# Editing a nanobody against a Deinococcus PDZ domain-containing protein

The starting design is a 123-residue nanobody modelled on a PDZ domain-containing protein from Deinococcus. All structures and binding effects here are model predictions, and experiments might show something different.

Target: MNHRGQLRLLRRHQPGHQGLGTTGAWLEPLRDGRGVRCRMAHKGSPAEQAGLRGGDEIVAIDGADVRDTLFHELRLGAAPGVSSTYRVRRASRELDLTVTRVARPG

Starting nanobody: QVQLQESGGGLVQAGSSLRLACAATGSGGSFLSNGWYRQAPGKQRGMVAIIDSGGRTKYADSVKGRFTISRDNAKNTVYLQMNSLKPEDTATYYCHAAYYNPDEPDFVYDDYWGQGTQVTVSS

Here is the predicted structure of the unmutated complex.
């Protein structure tokens, strides 16, 4: 049996968001294995600067296909300064957008 | 805060069935996933079954074909139907839930765990 118990470490991220950076993208999970949709990228955020737009469907993160990954196993969070490459579907095209996280305000 | 209350454990003979339930109360955002994990004495906690908000399921190889995870969204309750129980299934079973806050950027979520319910399968 693998180390699924490591999921317990993630449950402590919510209070204060310590250790997590932000891209400034508001995201939501999609049904039917379609992945994660960007609802919007906040103006001036790393996500917007990287070219992420509302309506983009994120289908892979750092080469890992999110359509083959359970939602709670997705690694959408990382420290400030850490980059991820988001493969997004926009209309009929796929794009790779590299987003570098910054410190969360407050 | 989400609180998880497990039920349905007990002592049964090999070959029997049990149905575990885990009811979630409180507020922690939008539902992302539920899971069942188990831990026998001297072993690490291991995944048994997971169901996510997209309807996808995953099972440990040792329980495939015998255990079924399901969720009643209206009741915020996840179930584990355990058929053809074996002595090797003896463990404390823990309910897991993940919830995310849709009003925060970056899809951040929290994990919640139940207190565990004992399942003992005798020969």
């Amino acid at each position: 049996m693998n180390h699924r118990g490591q999921l317990r470490l993630l449950r402590r991220h919510q209070p204060g968001h310590q250790g997590l950076g932000t891209t400034g993208a508001w995201l939501e999970p999609l049904r039917d294995g379609r992945g994660v949709r960007c609802r919007m990228a906040h103006k001036g955020s790393p996500a917007e600067q990287a070219g992420l737009r509302g309506g983009d469907e994120i289908v892979a993160i750092d080469g890992a296909d999110v359509r083959d990954t359970l939602f709670h196993e997705l690694r959408l969070g990382a420290a400030p300064g850490v980059s991820s490459t988001y493969r997004v579907r926009r209309a009929s095209r796929e794009l790779d957008l590299t987003v570098t996280r910054v410190a969360r305000p407050g | 805060q989400v609180q998880l209350q497990e039920s349905g454990g007990g002592l049964v003979q090999a070959g029997s069935s049990l149905r575990l339930a885990c009811a979630a109360t409180g507020s922690g955002g939008s539902f992302l996933s539920n899971g069942w994990y188990r831990q026998a004495p001297g072993k690490q906690r291991g995944m048994v079954a997971i169901i996510d908000s997209g309807g996808r399921t995953k099972y440990a190889d040792s329980v495939k074909g015998r255990f079924t995870i399901s969720r009643d969204n209206a009741k915020n309750t996840v179930y584990l139907q355990m058929n053809s129980l074996k002595p090797e299934d003896t463990a404390t079973y823990y309910c897991h839930a993940a919830y995310y806050n849709p009003d925060e950027p970056d899809f951040v979520y929290d994990d919640y765990w139940g207190q565990g319910t004992q399942v003992t399968v005798s020969s």

Numbering is sequential along each chain, not by an antibody scheme. The binder's CDR1 and CDR2 loops sit against target L70, F71 and H72. In CDR3, D106 bonds to target T22, T23, A25 and R104, while F107 rests on target L27, P29 and L76. Every edited residue belongs to the binder.

## 1. D110→E

D110 in CDR3 grazes target R11, H13 and Q14. Under D110→E, the predicted interaction is essentially unaffected. The longer acid reaches target P15, apparently to little benefit, and is not kept.

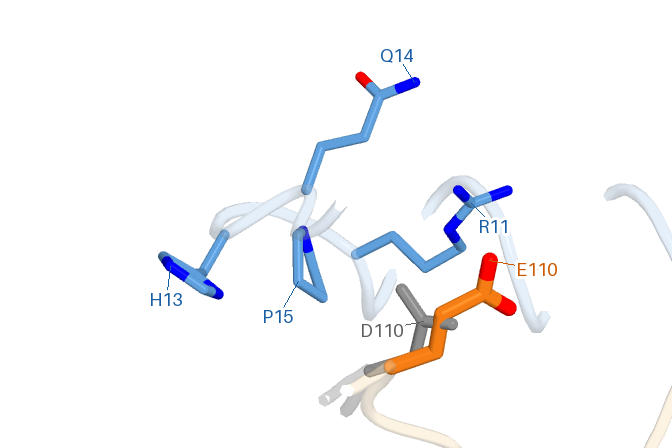
D110→E near target R11, H13, Q14 and P15, with the old side chain gray, the new one orange and target residues blue. Dashes in these pictures mark polar contacts in a single prediction; only those that persist from model to model count as bonds in the text.

## 2. S33→T and D106→P

S33 in CDR1 hydrogen-bonds to target H72, and D106 has its polar network, including a salt bridge with target R104. Applied to the starting design, the pair strongly disfavors predicted binding. No reliable pose emerges. Proline lacks aspartate's charge and backbone NH, but either edit could be responsible.

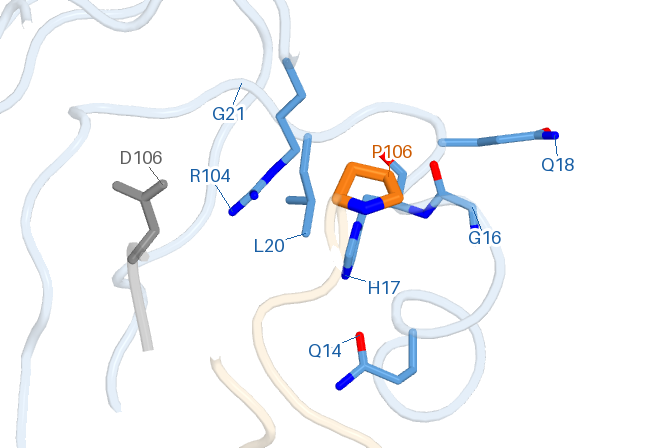
D106→P, overlaid on the earlier pose, near target L20, G21 and R104.

## 3. E104→I

E104 in CDR3 only brushes target W26. Once E104→I is introduced, modelled binding persists largely unaltered. Isoleucine lies loosely by target H17 and W26, and binder V108 gains contact with that histidine. The starting design stays.

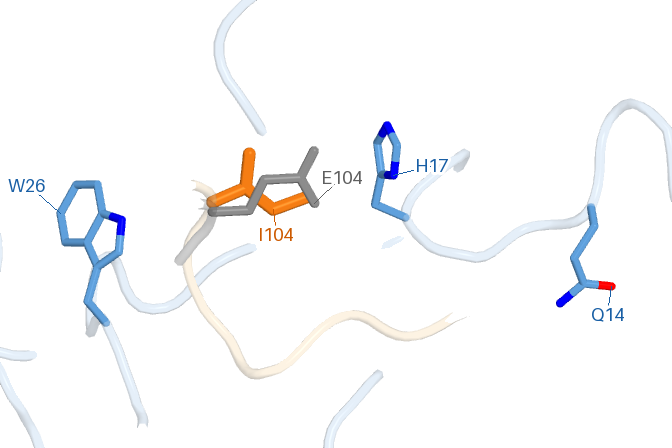
E104→I near target Q14, H17 and W26.

## 4. S33→P

S33 both bonds to and presses against target H72. The binder bearing S33→P is predicted to stick far worse than the starting design. It finds no dependable pose, perhaps because proline's ring constrains the backbone beside that histidine.

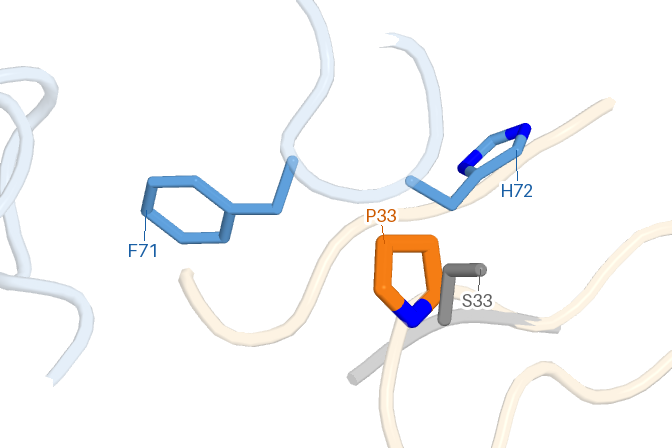
S33→P, overlaid on the earlier pose, beside target F71 and H72.

## 5. R56→V and Y109→A

R56 in CDR2 bonds to the backbone of target R67 and T69 and lies along L70, while Y109 in CDR3 contacts target L10. Together, these edits greatly worsen predicted binding. The pose becomes uncertain. Valine cannot reproduce arginine's side-chain bonds and alanine removes a ring, but their effects cannot be separated.

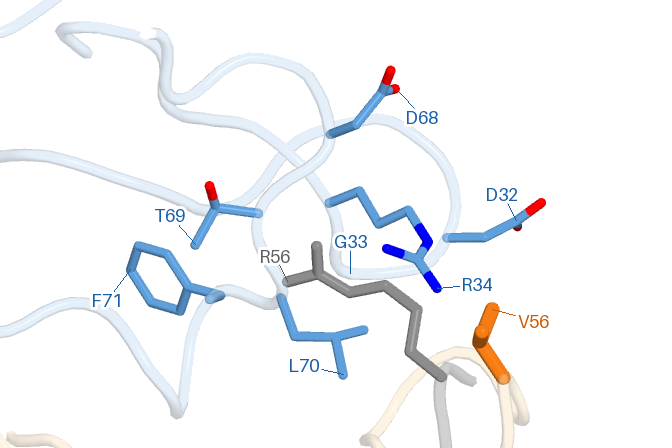
R56→V near target D68, T69 and L70.

## 6. S33→P and F107→Y

S33 meets target H72, and F107 sits among target L27, P29 and L76. This variant gives a large loss in predicted affinity, with no trustworthy pose. S33→P does that alone, so little is learned about tyrosine.

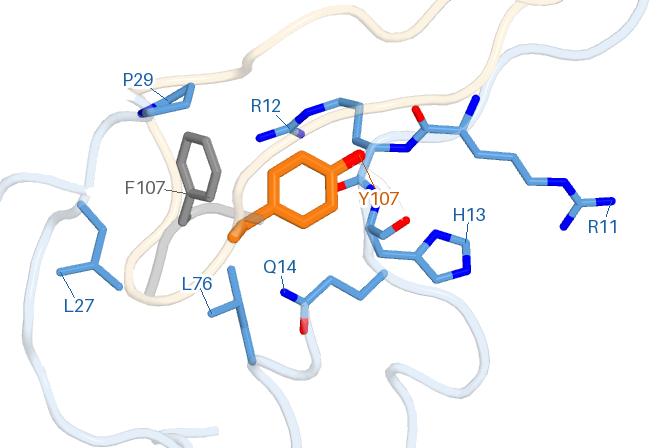
F107→Y near target L27, P29 and L76.

## 7. G54→A

G54 in CDR2 lightly touches target D32 and F71. Under G54→A, the predicted interaction is favored. The new methyl group meets target F71, and binder R56 gains a bond to the backbone of target G33. Added packing or a stiffer loop may explain the gain. This becomes the best design so far.

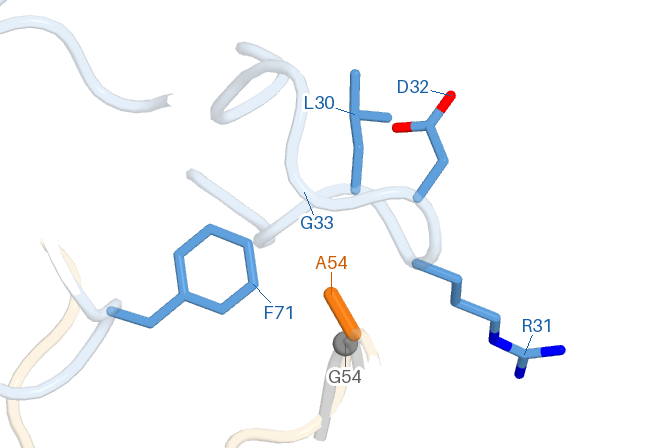
G54→A near target D32, G33 and F71.

## 8. Y109→L

Y109 now lies against target H72 and bonds to its backbone. Applied to the best design so far, Y109→L is roughly neutral for predicted binding. Leucine moves to target R75 and binder Y37 takes up H72, but binder A54 leaves target F71. Gains and losses seem to cancel, and the edit is not retained.

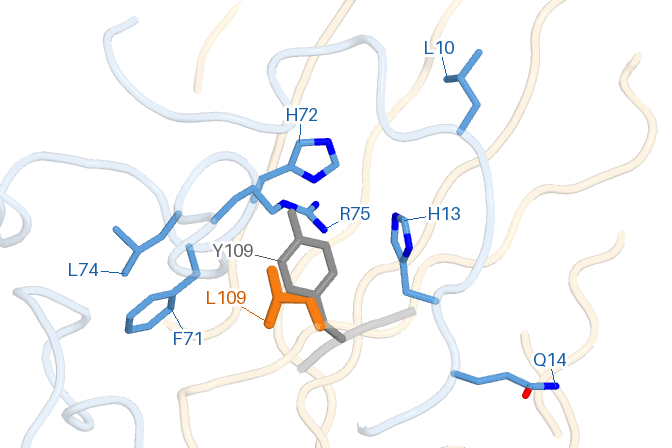
Y109→L near target H72, L74 and R75.

## 9. D110→E

In the A54 background, D110 has no stable target contact. Once D110→E is introduced, computed binding again stays about the same. Glutamate merely skims target P15 and G16, suggesting that either acid serves. D110 remains.

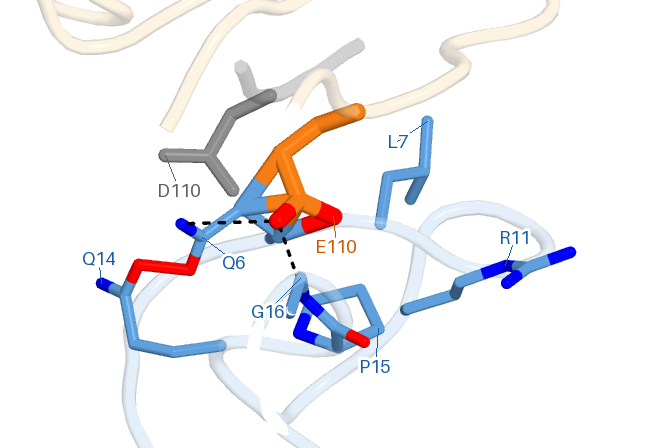
D110→E near target Q14, P15 and G16.

## 10. D103→E

D103 in CDR3 makes slight contact with target W26. The binder bearing D103→E is expected to stick about as well as the best design so far. The contact stays marginal, probably leaving the extra length unused, and D103 is retained.

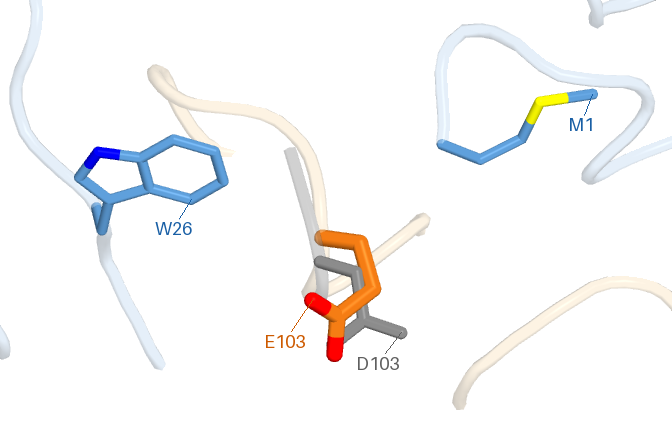
D103→E near target M1 and W26, with the old binder overlaid on the new pose.

## 11. E104→I and Y109→L

E104 grazes target H17 and W26, while Y109 engages target H72. Combined, these edits improve predicted binding. The pose shifts, placing I104 against target H17 and L109 against target R75, while binder I50 and D52 leave target L70. Each edit was neutral alone, although E104→I was tested without A54, so the gain may depend on the combination. Both are carried forward.

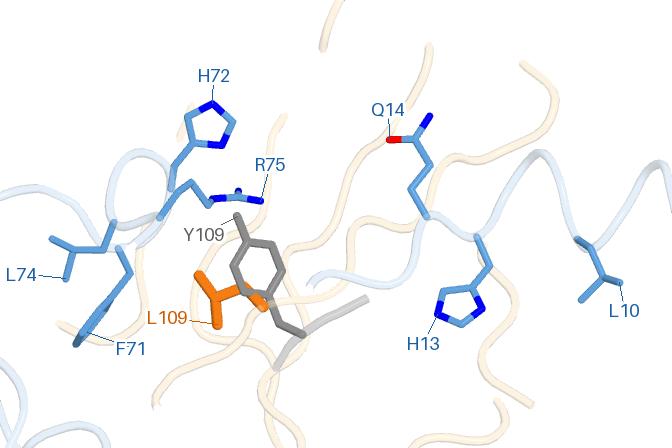
Y109→L near target H72, L74 and R75.

## 12. S33→A

S33 now rests on target H72 without a hydrogen bond. The S33→A variant gives a gain in predicted affinity. Alanine contacts both target F71 and H72, and the backbones of binder N34 and I51 bond to H72. Removing the hydroxyl plausibly lets the histidine settle against these backbone partners. This is now the best design so far.

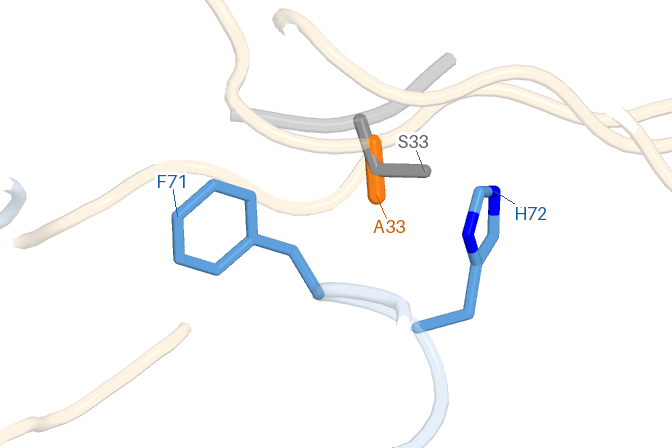
S33→A beside target F71 and H72.

## 13. A33→S and P102→S

A33 contacts target F71 and H72, while P102 in CDR3 brushes target W26 and R39. Under these edits, the predicted interaction is disfavored. S33 bonds to target H72, but the bonds from binder N34 and I51 disappear. This fits a preference for alanine, though losing proline may contribute. Neither edit is kept.

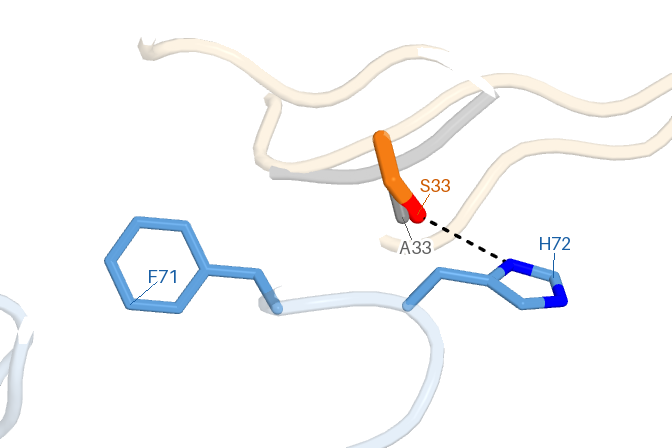
A33→S beside target F71 and H72.

## 14. D106→V and L109→M

D106 retains its bonds to target T22, T23, A25 and R104, and L109 lies on target R75. Applied to the best design so far, the pair sharply disfavors predicted binding. No convincing pose remains. Valine's inability to form a salt bridge is a likely cause, although methionine is not tested alone.

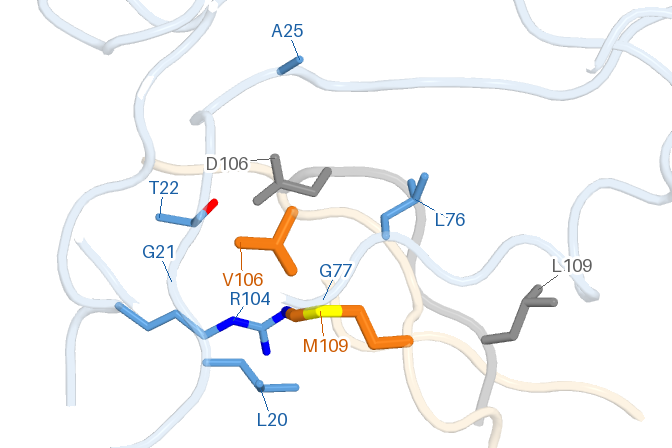
D106→V and L109→M, with target T22, A25, L76 and R104.

## 15. R56→G and Y100→W

R56 bonds to the backbone of target R67 and T69 and lies on L70 and the like-charged R34. Y100 in CDR3 covers target E28 and P29 and bonds to the backbone of L27. Once both edits are introduced, modelled binding weakens, and they are dropped.

G56 makes no lasting contact, and W100 keeps the packing but loses the bond. The N34 and I51 bonds to target H72 also go. These losses apparently outweigh a new salt bridge between binder D52 and target R34, but neither edit is isolated.

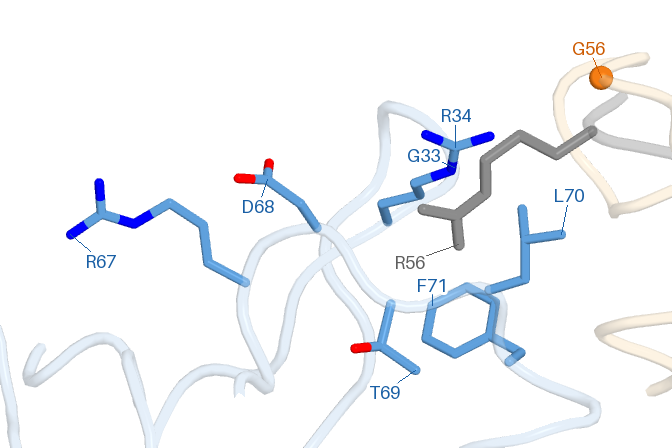
R56→G near target R34, R67, T69 and L70.

## 16. D106→W

D106 sits against the target's T22–T23 loop, paired with target R104. The binder bearing D106→W is predicted to stick far worse than the best design so far. No credible pose forms. This single edit suggests that the site needs a compact, charged hydrogen-bond acceptor, consistent with the proline and valine variants.

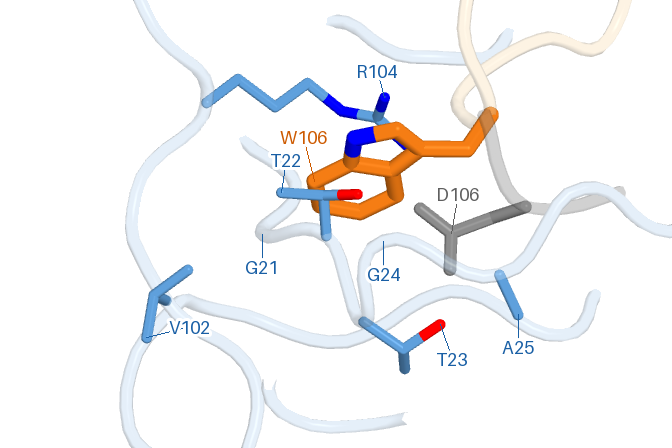
D106→W, overlaid on the earlier pose, near target T22, T23, A25 and R104.

## 17. S53→G

S53 in CDR2 just reaches target F71. The S53→G edit worsens predicted binding and is not kept. Glycine makes no steady contact, and neighboring binder D52 loses its bond to the backbone of target F71. Extra loop flexibility may be responsible.

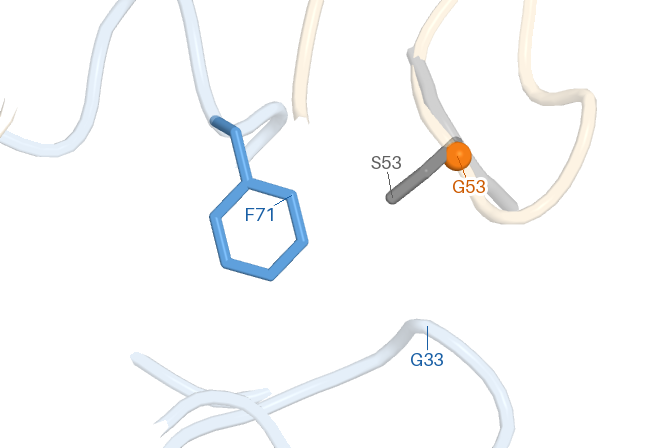
S53→G near target G33 and F71.

## What the predictions favor

The best design overall comes from variant 12. It carries S33→A, G54→A, E104→I and Y109→L, and its predicted binding is far better than at the start, with a confidently modelled interface.

Final nanobody: QVQLQESGGGLVQAGSSLRLACAATGSGGSFLANGWYRQAPGKQRGMVAIIDSAGRTKYADSVKGRFTISRDNAKNTVYLQMNSLKPEDTATYYCHAAYYNPDIPDFVLDDYWGQGTQVTVSS

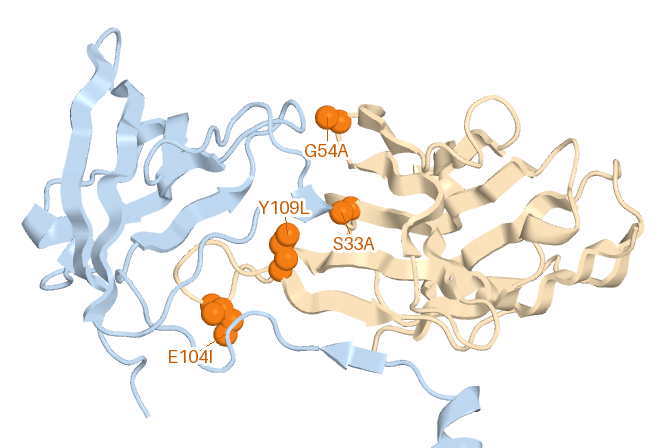
The final complex, with the target pale blue, the binder pale orange and side chains that differ from the start as orange spheres.

In CDR3, the predictions favor aspartate at 106, facing target T22, T23 and R104. Binder F107 covers a largely hydrophobic patch including target L27, P29, V36, F71 and L76, though its replacement is never tested alone. Aliphatic residues at 104 and 109, against target H17 and R75, are favored as a pair. Lengthening the acids at 103 or 110 offers little.

Around target F71 and H72, the predictions favor alanine at binder position 33 and serine over glycine at 53. Alanine is also preferred to glycine at 54, where it ultimately rests on target G33 and R34. Arginine at 56 appears useful for reaching the target backbone, although that evidence comes from paired edits. The clearest changes to avoid are proline at 33, glycine at 53 and a nonpolar replacement for D106.